Side-chain changes in a minibinder against a DnaB-like helicase domain

The target is the DnaB-like helicase N-terminal domain-containing protein of Acinetobacter guillouiae.

Target sequence: MIELFSIPVEQAILSTVIGTDQGMDEYIEQIDSSDFYAAQHQIIWTHVKSQFVKGEAYDQVMIWELIRANAVEVNAVDEKFILNLMGCYCPH

Starting minibinder: SSREMLRLFRDPIKEHKNGRRMLVKIAKESREEYGDEELYEEAVEILREMGVSEEEIEELLAA

In silico complex, binder last:
Amino acid sequence: MIELFSIPVEQAILSTVIGTDQGMDEYIEQIDSSDFYAAQHQIIWTHVKSQFVKGEAYDQVMIWELIRANAVEVNAVDEKFILNLMGCYCPH
Amino acid sequence: SSREMLRLFRDPIKEHKNGRRMLVKIAKESREEYGDEELYEEAVEILREMGVSEEEIEELLAA
């Protein structure tokens, strides 16, 4: 049977990792960006993984800073995408 | 697979302040959008472990 994907599972993982102050080392080590279906989630996870390897911050603020500095990535993942992922965006 | 990823992250998600909301969304979309009964059952089981009653689960999924 073909493996199914779930966007909300991917969102939950990303939200948990970039939204918590807790060490997520063991969990981050086990997931690659290719494990995500959505291209936007792959972009985010690539930065999370790179920051983790370097021992640098991978919170939402830092991840957004890295994405906004990349003209190609910022077209796919804008600030509203990050805020919606974190549950902070309230559509009016 | 998303099932494997959910199983890996189930404990951190349960402890997250938004964990209930995220699991409800996973359960609703698993059945309604993806037709993934196994993923649906996993998400509901995690909600049960968090102490969410069967009645409340039904209400959350119906909203």
């Amino acid at each position: 049977m073909i493996e199914l994907f779930s966007i909300p599972v991917e969102q939950a993982i990303l939200s948990t990792v970039i939204g918590t102050d807790q060490g997520m080392d063991e969990y981050i080590e086990q997931i690659d960006s290719s494990d995500f279906y959505a291209a936007q989630h792959q972009i985010i996870w690539t930065h999370v993984k790179s920051q983790f390897v370097k021992g640098e911050a991978y919170d939402q603020v830092m991840i957004w800073e890295l994405i906004r500095a990349n003209a190609v990535e910022v077209n796919a993942v804008d600030e509203k995408f990050i805020l919606n992922l974190m549950g902070c965006y309230c559509p009016h | 697979s998303s099932r494997e990823m959910l199983r890996l992250f189930r404990d951190p998600i349960k402890e997250h302040k938004n964990g209930r909301r995220m699991l409800v969304k996973i359960a609703k979309e698993s059945r309604e959008e993806y037709g993934d009964e196994e993923l649906y059952e996993e998400a509901v089981e995690i909600l049960r472990e968090m102490g969410v009653s069967e009645e409340e689960i039904e209400e959350l999924l119906a909203a």

All structures and binding outcomes described here are computed rather than measured.

The first trial is S2Q+P12L+D36Y. In the binder's first helix, S2 lies against target F5, S6 and V9 and hydrogen-bonds to the S6 backbone, while P12 meets target M24 and Y27. Binder D36, in a loop, touches target L4. The variant ranks lower than the start. L12 and Y36 gain contacts, but Q2 leaves target S6 and V9, and binder Y34 loses its bond to the target I7 backbone. The larger side chains may disturb the fit along the target's N-terminal stretch.

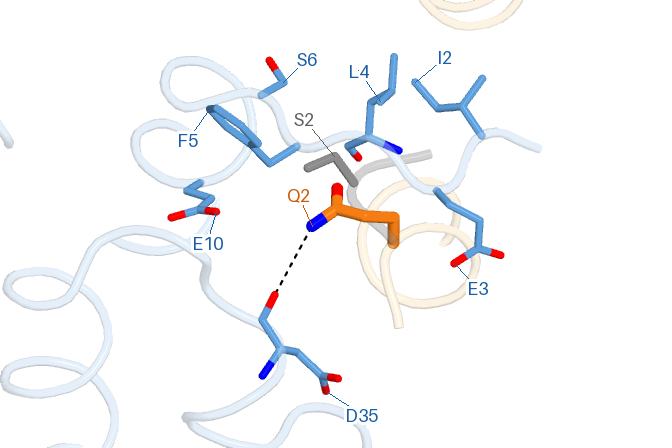
S2Q beside target F5, S6 and D35, with the old side chain gray, the new one orange and target residues blue. Each close-up shows one of several predicted models, with close polar atoms joined by dashes; the text counts only contacts that most of the models share.

The second trial, L8N+H16Q, replaces a first-helix leucine resting on target Y27, Q30 and I31 and a loop histidine touching target T16. The prediction hardly moves, and the starting design is retained. Q16 keeps the histidine's contact, while N8 hydrogen-bonds to target Q30, perhaps offsetting the lost packing.

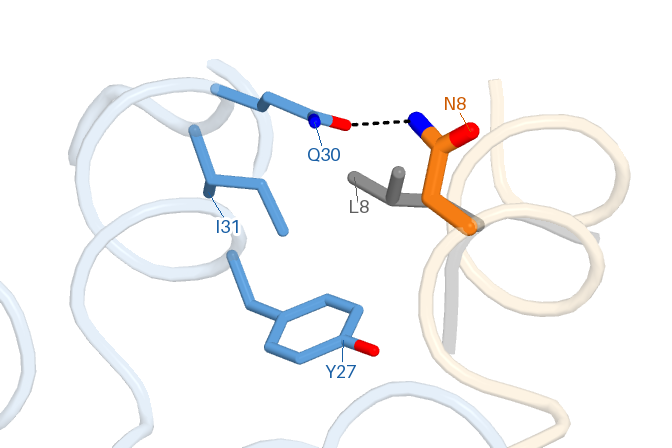
L8N with target Y27, Q30 and I31.

In E4R+F9L, both changes fall in the first helix. Binder E4 has no steady partner, whereas F9 spreads over target I13, V17, M24, Y27 and I31. This is a better predicted binder and becomes the best design so far. R4 forms a salt bridge with target D35 and a hydrogen bond to the Q30 backbone, while L9 keeps only target I13 and Y27. Placing a positive charge near an aspartate plausibly helps, although neither change is tested alone.

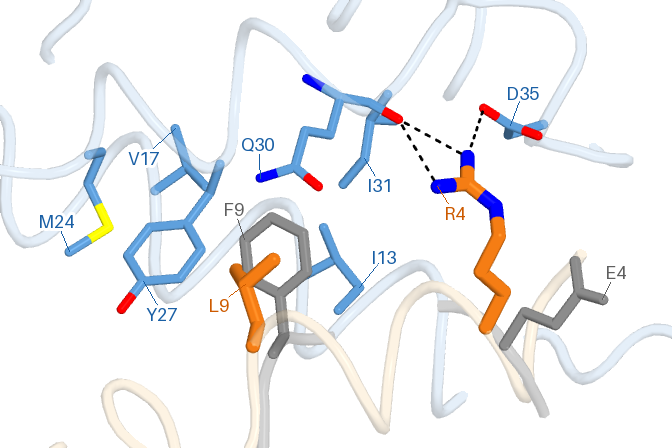
F9L and E4R with target I13, Y27, Q30 and D35.

The fourth trial, L9F+Y34D, restores the phenylalanine and removes a second-helix tyrosine that covers target F5, S6 and P8 and bonds to the I7 backbone. It ranks level with the best design so far and is not kept. F9 regains target V17 and I31, while D34 makes no lasting contact, so a gain and a loss may cancel, or both may matter little.

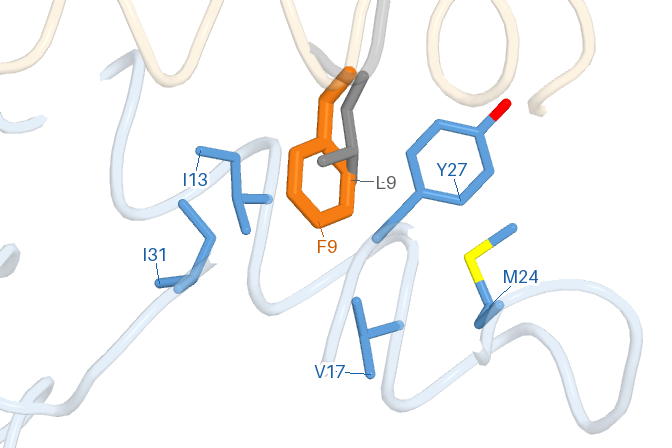
L9F among target I13, V17, Y27 and I31.

Next comes S1M+L8Q. The binder's terminal serine hydrogen-bonds to target E3 and, through its backbone, to D35, and L8 lies on target Y27, Q30 and I31. The variant comes out far behind in the prediction and cannot be placed reliably on the target. Since a polar asparagine is tolerated at position 8 in the second trial, losing the leucine is an incomplete explanation.

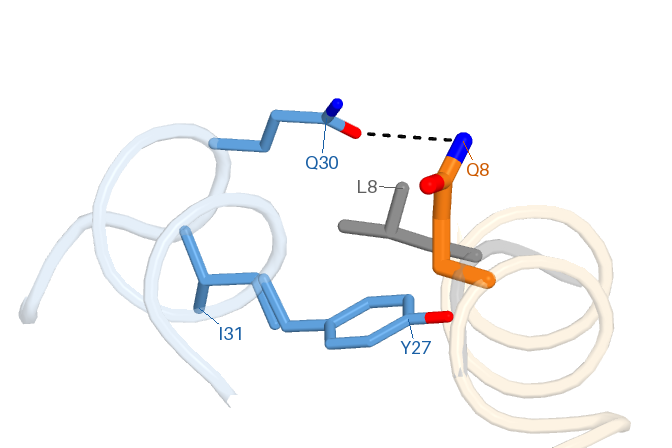
L8Q with target Y27, Q30 and I31.

The sixth trial, M5K+L8I, alters that same leucine and a first-helix methionine nestled against target I13, I31, D35 and F36. The pair underperforms in silico. I8 keeps the leucine's partners, but K5 touches only target V9 and I13, and binder S2 loses its packing. A charged group is probably ill suited to the methionine's largely hydrophobic site.

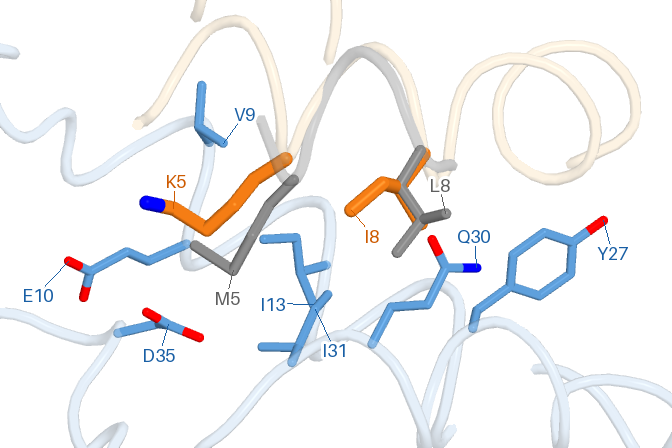
M5K and L8I with target V9, I13, Y27 and I31.

With M5I+I26V+D36E, the methionine changes again, along with second-helix I26, which sits on target P8 and V9, and D36 beside target L4. The result is a much poorer predicted binder, with no dependable binding arrangement. Shorter side chains at positions 5 and 26 might leave hydrophobic surface uncovered, but the three effects cannot be separated.

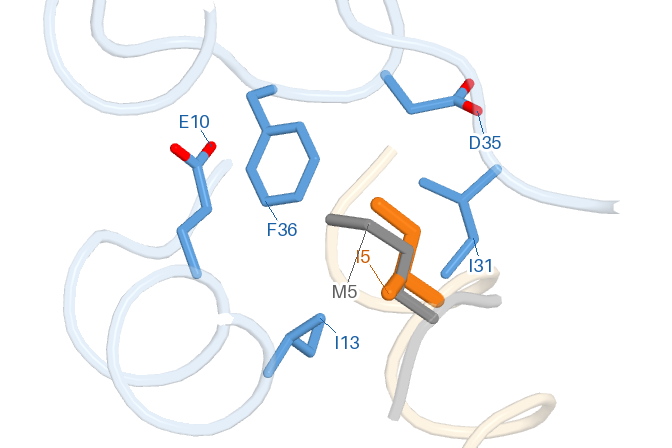
M5I with target I13, I31, D35 and F36.

The eighth trial is K25V+Y34F, in the second helix. Binder K25 touches target P8 and hydrogen-bonds to Q11, and Y34 lies along target F5 to P8. The ranking is essentially unchanged, and neither change is adopted. V25 meets target P8 and C90, while F34 only grazes target F5. The hydrogen bonds of both original side chains therefore appear dispensable.

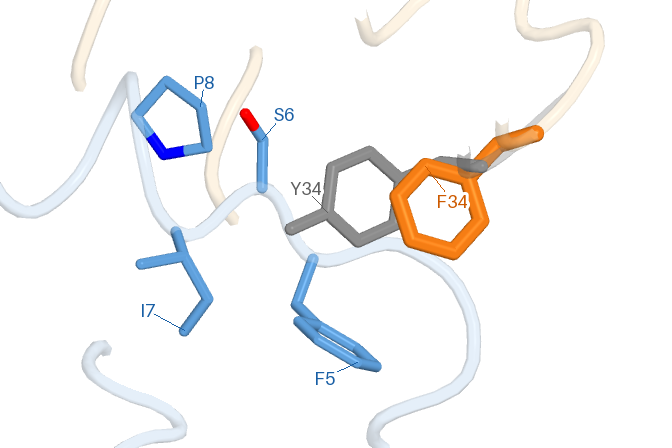
Y34F with target F5, S6, I7 and P8.

The ninth trial, H16S+E33V, exchanges the loop histidine on target T16 and a second-helix glutamate with no steady target contact. It outperforms the best design so far in silico, and both changes are carried forward. S16 merely brushes target T16 and V33 finds no partner, so the contacts do not explain the gain.

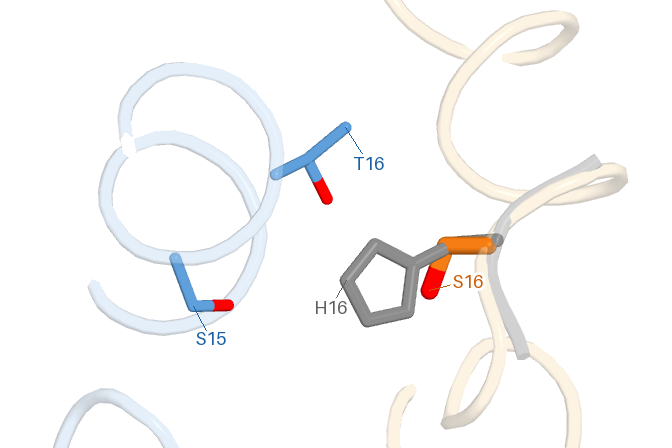
H16S beside target S15 and T16.

In R20E+K25V, the second helix gives up an arginine with no stable partner and the lysine that meets target P8 and Q11. The variant comes out even in the prediction and is set aside. E20 stays off the target and V25 retains target P8, again suggesting that the bond to Q11 adds little.

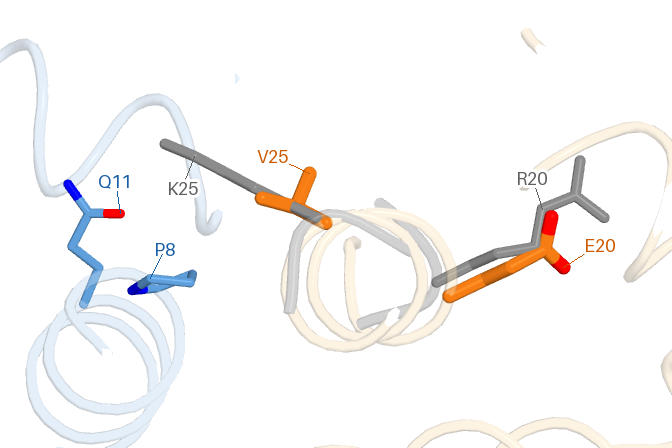
K25V and R20E with target P8 and Q11.

The eleventh trial is N18H+I26D+D36S. Binder N18, in a loop, lightly touches target M86 and G87, I26 covers target P8 and V9, and D36 meets target L4. This design ranks far lower. H18 settles against its neighbours, but S36 loses contact, and D26 leaves target P8, bonding to S6 while remaining against V9. Binder S2 also loses some packing. The cost of holding a carboxylate against a nonpolar patch is a likely contributor.

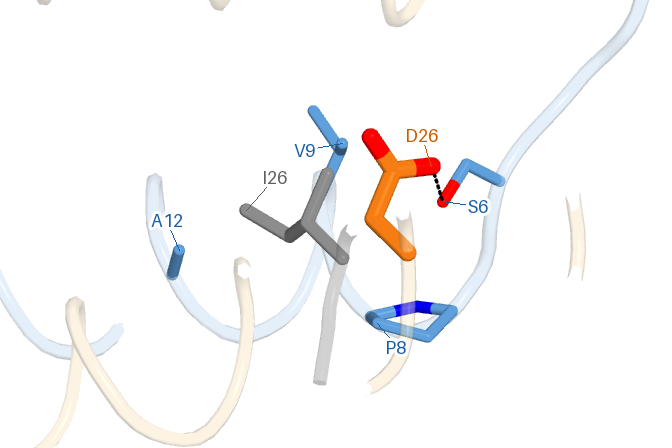
I26D with target S6, P8, V9 and A12.

The twelfth trial, R4Y+I13T+K25Q, replaces the arginine bonded to target D35 and Q30, the binder's I13, which rests on target T16, and the lysine at target P8 and Q11. It underperforms severely in silico, and its position on the target is uncertain. Because position 25 tolerates valine, suspicion falls more on losing the salt bridge or the isoleucine's packing.

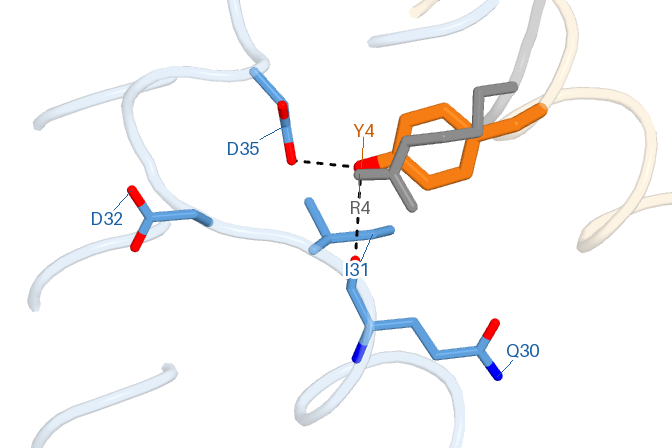
R4Y with target Q30, I31, D32 and D35.

Two binder leucines change in L6T+L39Q: first-helix L6, which skims target V9 and I13, and third-helix L39, which leans on target V9. The prediction puts this variant far behind. T6 and Q39 make only glancing contacts, and binder S2 loses both target V9 and its bond to the S6 backbone. Polar replacements may loosen the hydrophobic cluster around that valine, or the binder's own core.

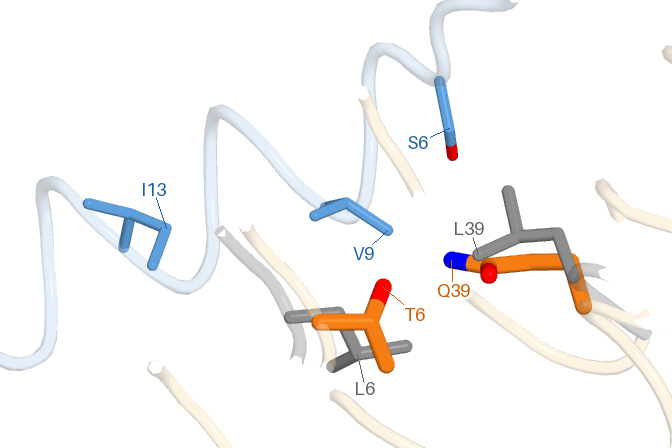
L39Q and L6T with target S6, V9 and I13.

The fourteenth trial, S2Y+L39W, changes two neighbours of target V9, the serine also touching target F5 and bonding to the S6 backbone. The design is a far poorer predicted binder. No trustworthy complex emerges, possibly because the aromatic rings are too large for the space around the valine.

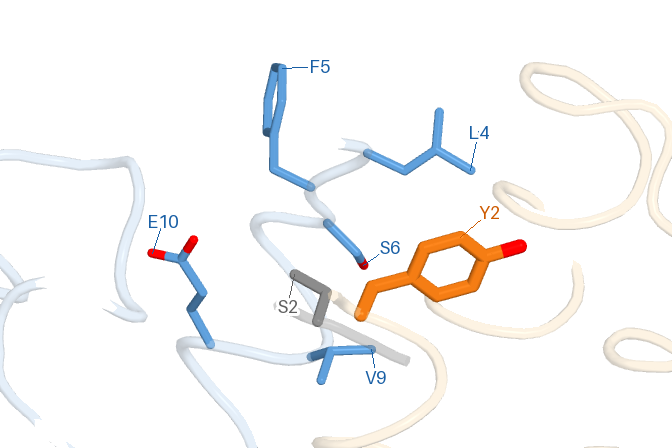
S2Y with target F5, S6, V9 and E10.

In R3L+R20E+D36N, neither binder arginine has a steady target contact, and D36 lies against target L4. The combination comes out ahead in the prediction and becomes the best design so far. L3 and E20 make no lasting contact, and N36 scarcely reaches target L4, so the interface offers no clear reason. R20E also appears in the neutral tenth trial, which tentatively points to the other changes.

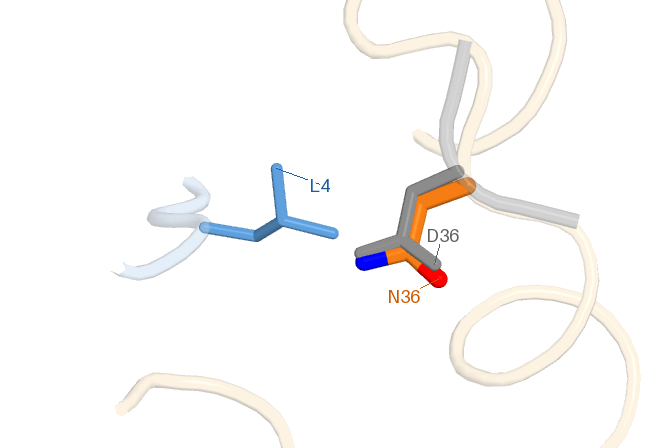
D36N beside target L4.

The sixteenth trial is S1K+L9M+R21H. The backbone of binder S1 bonds to target E3, L9 sits on target I13 and Y27, and second-helix R21 grazes target G87. The variant ranks lower. K1 adds contacts with target E3, S34 and D35, and M9 extends to target T16 and V17, while H21 has no steady partner. Added contacts thus do not ensure a better prediction, and the cause of the decline is unclear.

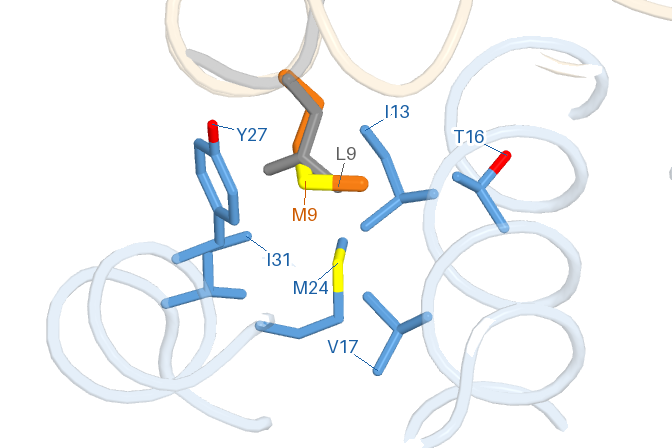
L9M with target I13, T16, V17 and Y27.

With S2E+P12I, the changes fall on the serine beside target F5, S6 and V9 and the proline on target M24 and Y27. This design underperforms by a wide margin in silico. I12 keeps the proline's partners and adds target H92. E2 retains the backbone bond but lies close to target E10, where repulsion between like charges is likely. Binder I13 also loses target T16, and Y34 its bond to target I7.

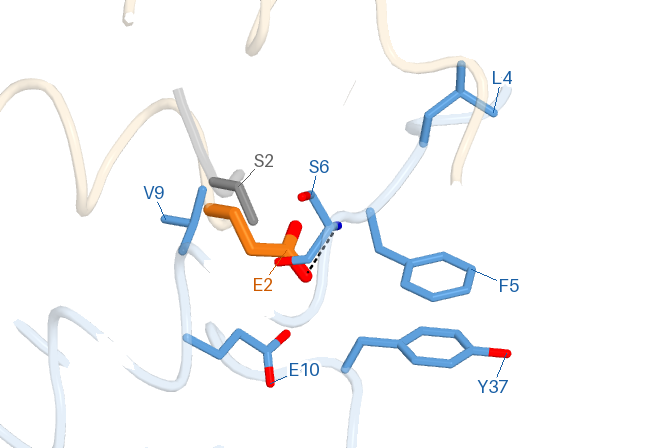
S2E with target F5, S6, V9 and E10.

The eighteenth trial, E29V+L39Q, replaces a second-helix glutamate on target P8 and the leucine on target V9. It ranks much lower. V29 keeps the glutamate's contact, but Q39 trades the valine for a hydrogen bond to target S6, and binder S2 loses its own bond to that residue. Both trials containing L39Q lose this bond and fall far behind, which implicates the glutamine without isolating it.

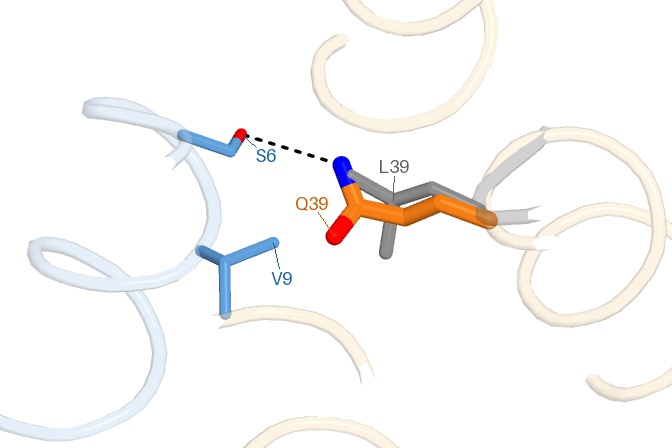
L39Q with target S6 and V9.

The best design overall comes from the fifteenth trial and carries R3L+E4R+F9L+H16S+R20E+E33V+D36N. It is a far better predicted binder than the start, and its interface is modelled with confidence.

Final sequence: SSLRMLRLLRDPIKESKNGERMLVKIAKESREVYGNEELYEEAVEILREMGVSEEEIEELLAA

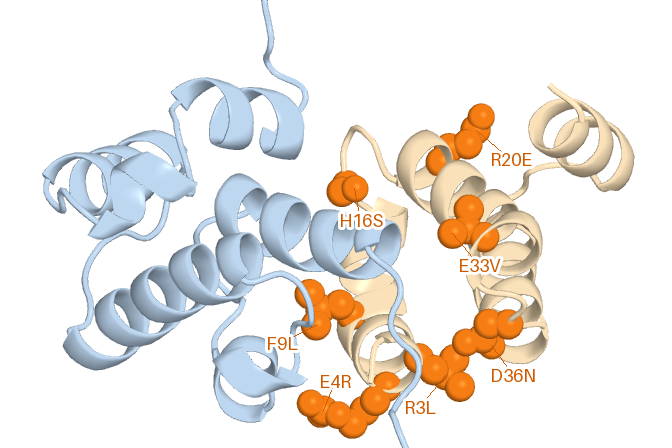
The final complex, with the target pale blue, the binder pale orange and side chains that differ from the start as orange spheres.

The predictions favor a binder that covers two largely hydrophobic areas of this target. Binder M5, L8, L9 and P12 lie across target I13, M24, Y27, I31 and F36, with a positive R4 pairing with target D35 at the edge. Around target P8 and V9, they favor the aliphatic binder residues I26 and L39, together with a small serine at position 2 that bonds to the target S6 backbone. Binder positions 25 and 34 are more forgiving, and position 9 accommodates leucine or phenylalanine.

Since every trial combines changes, these preferences remain inferences. On that footing, the predictions argue against bulky or acidic residues at binder position 2, lysine at 5, aspartate at 26, polar or very large side chains at 39, and giving up the arginine at 4.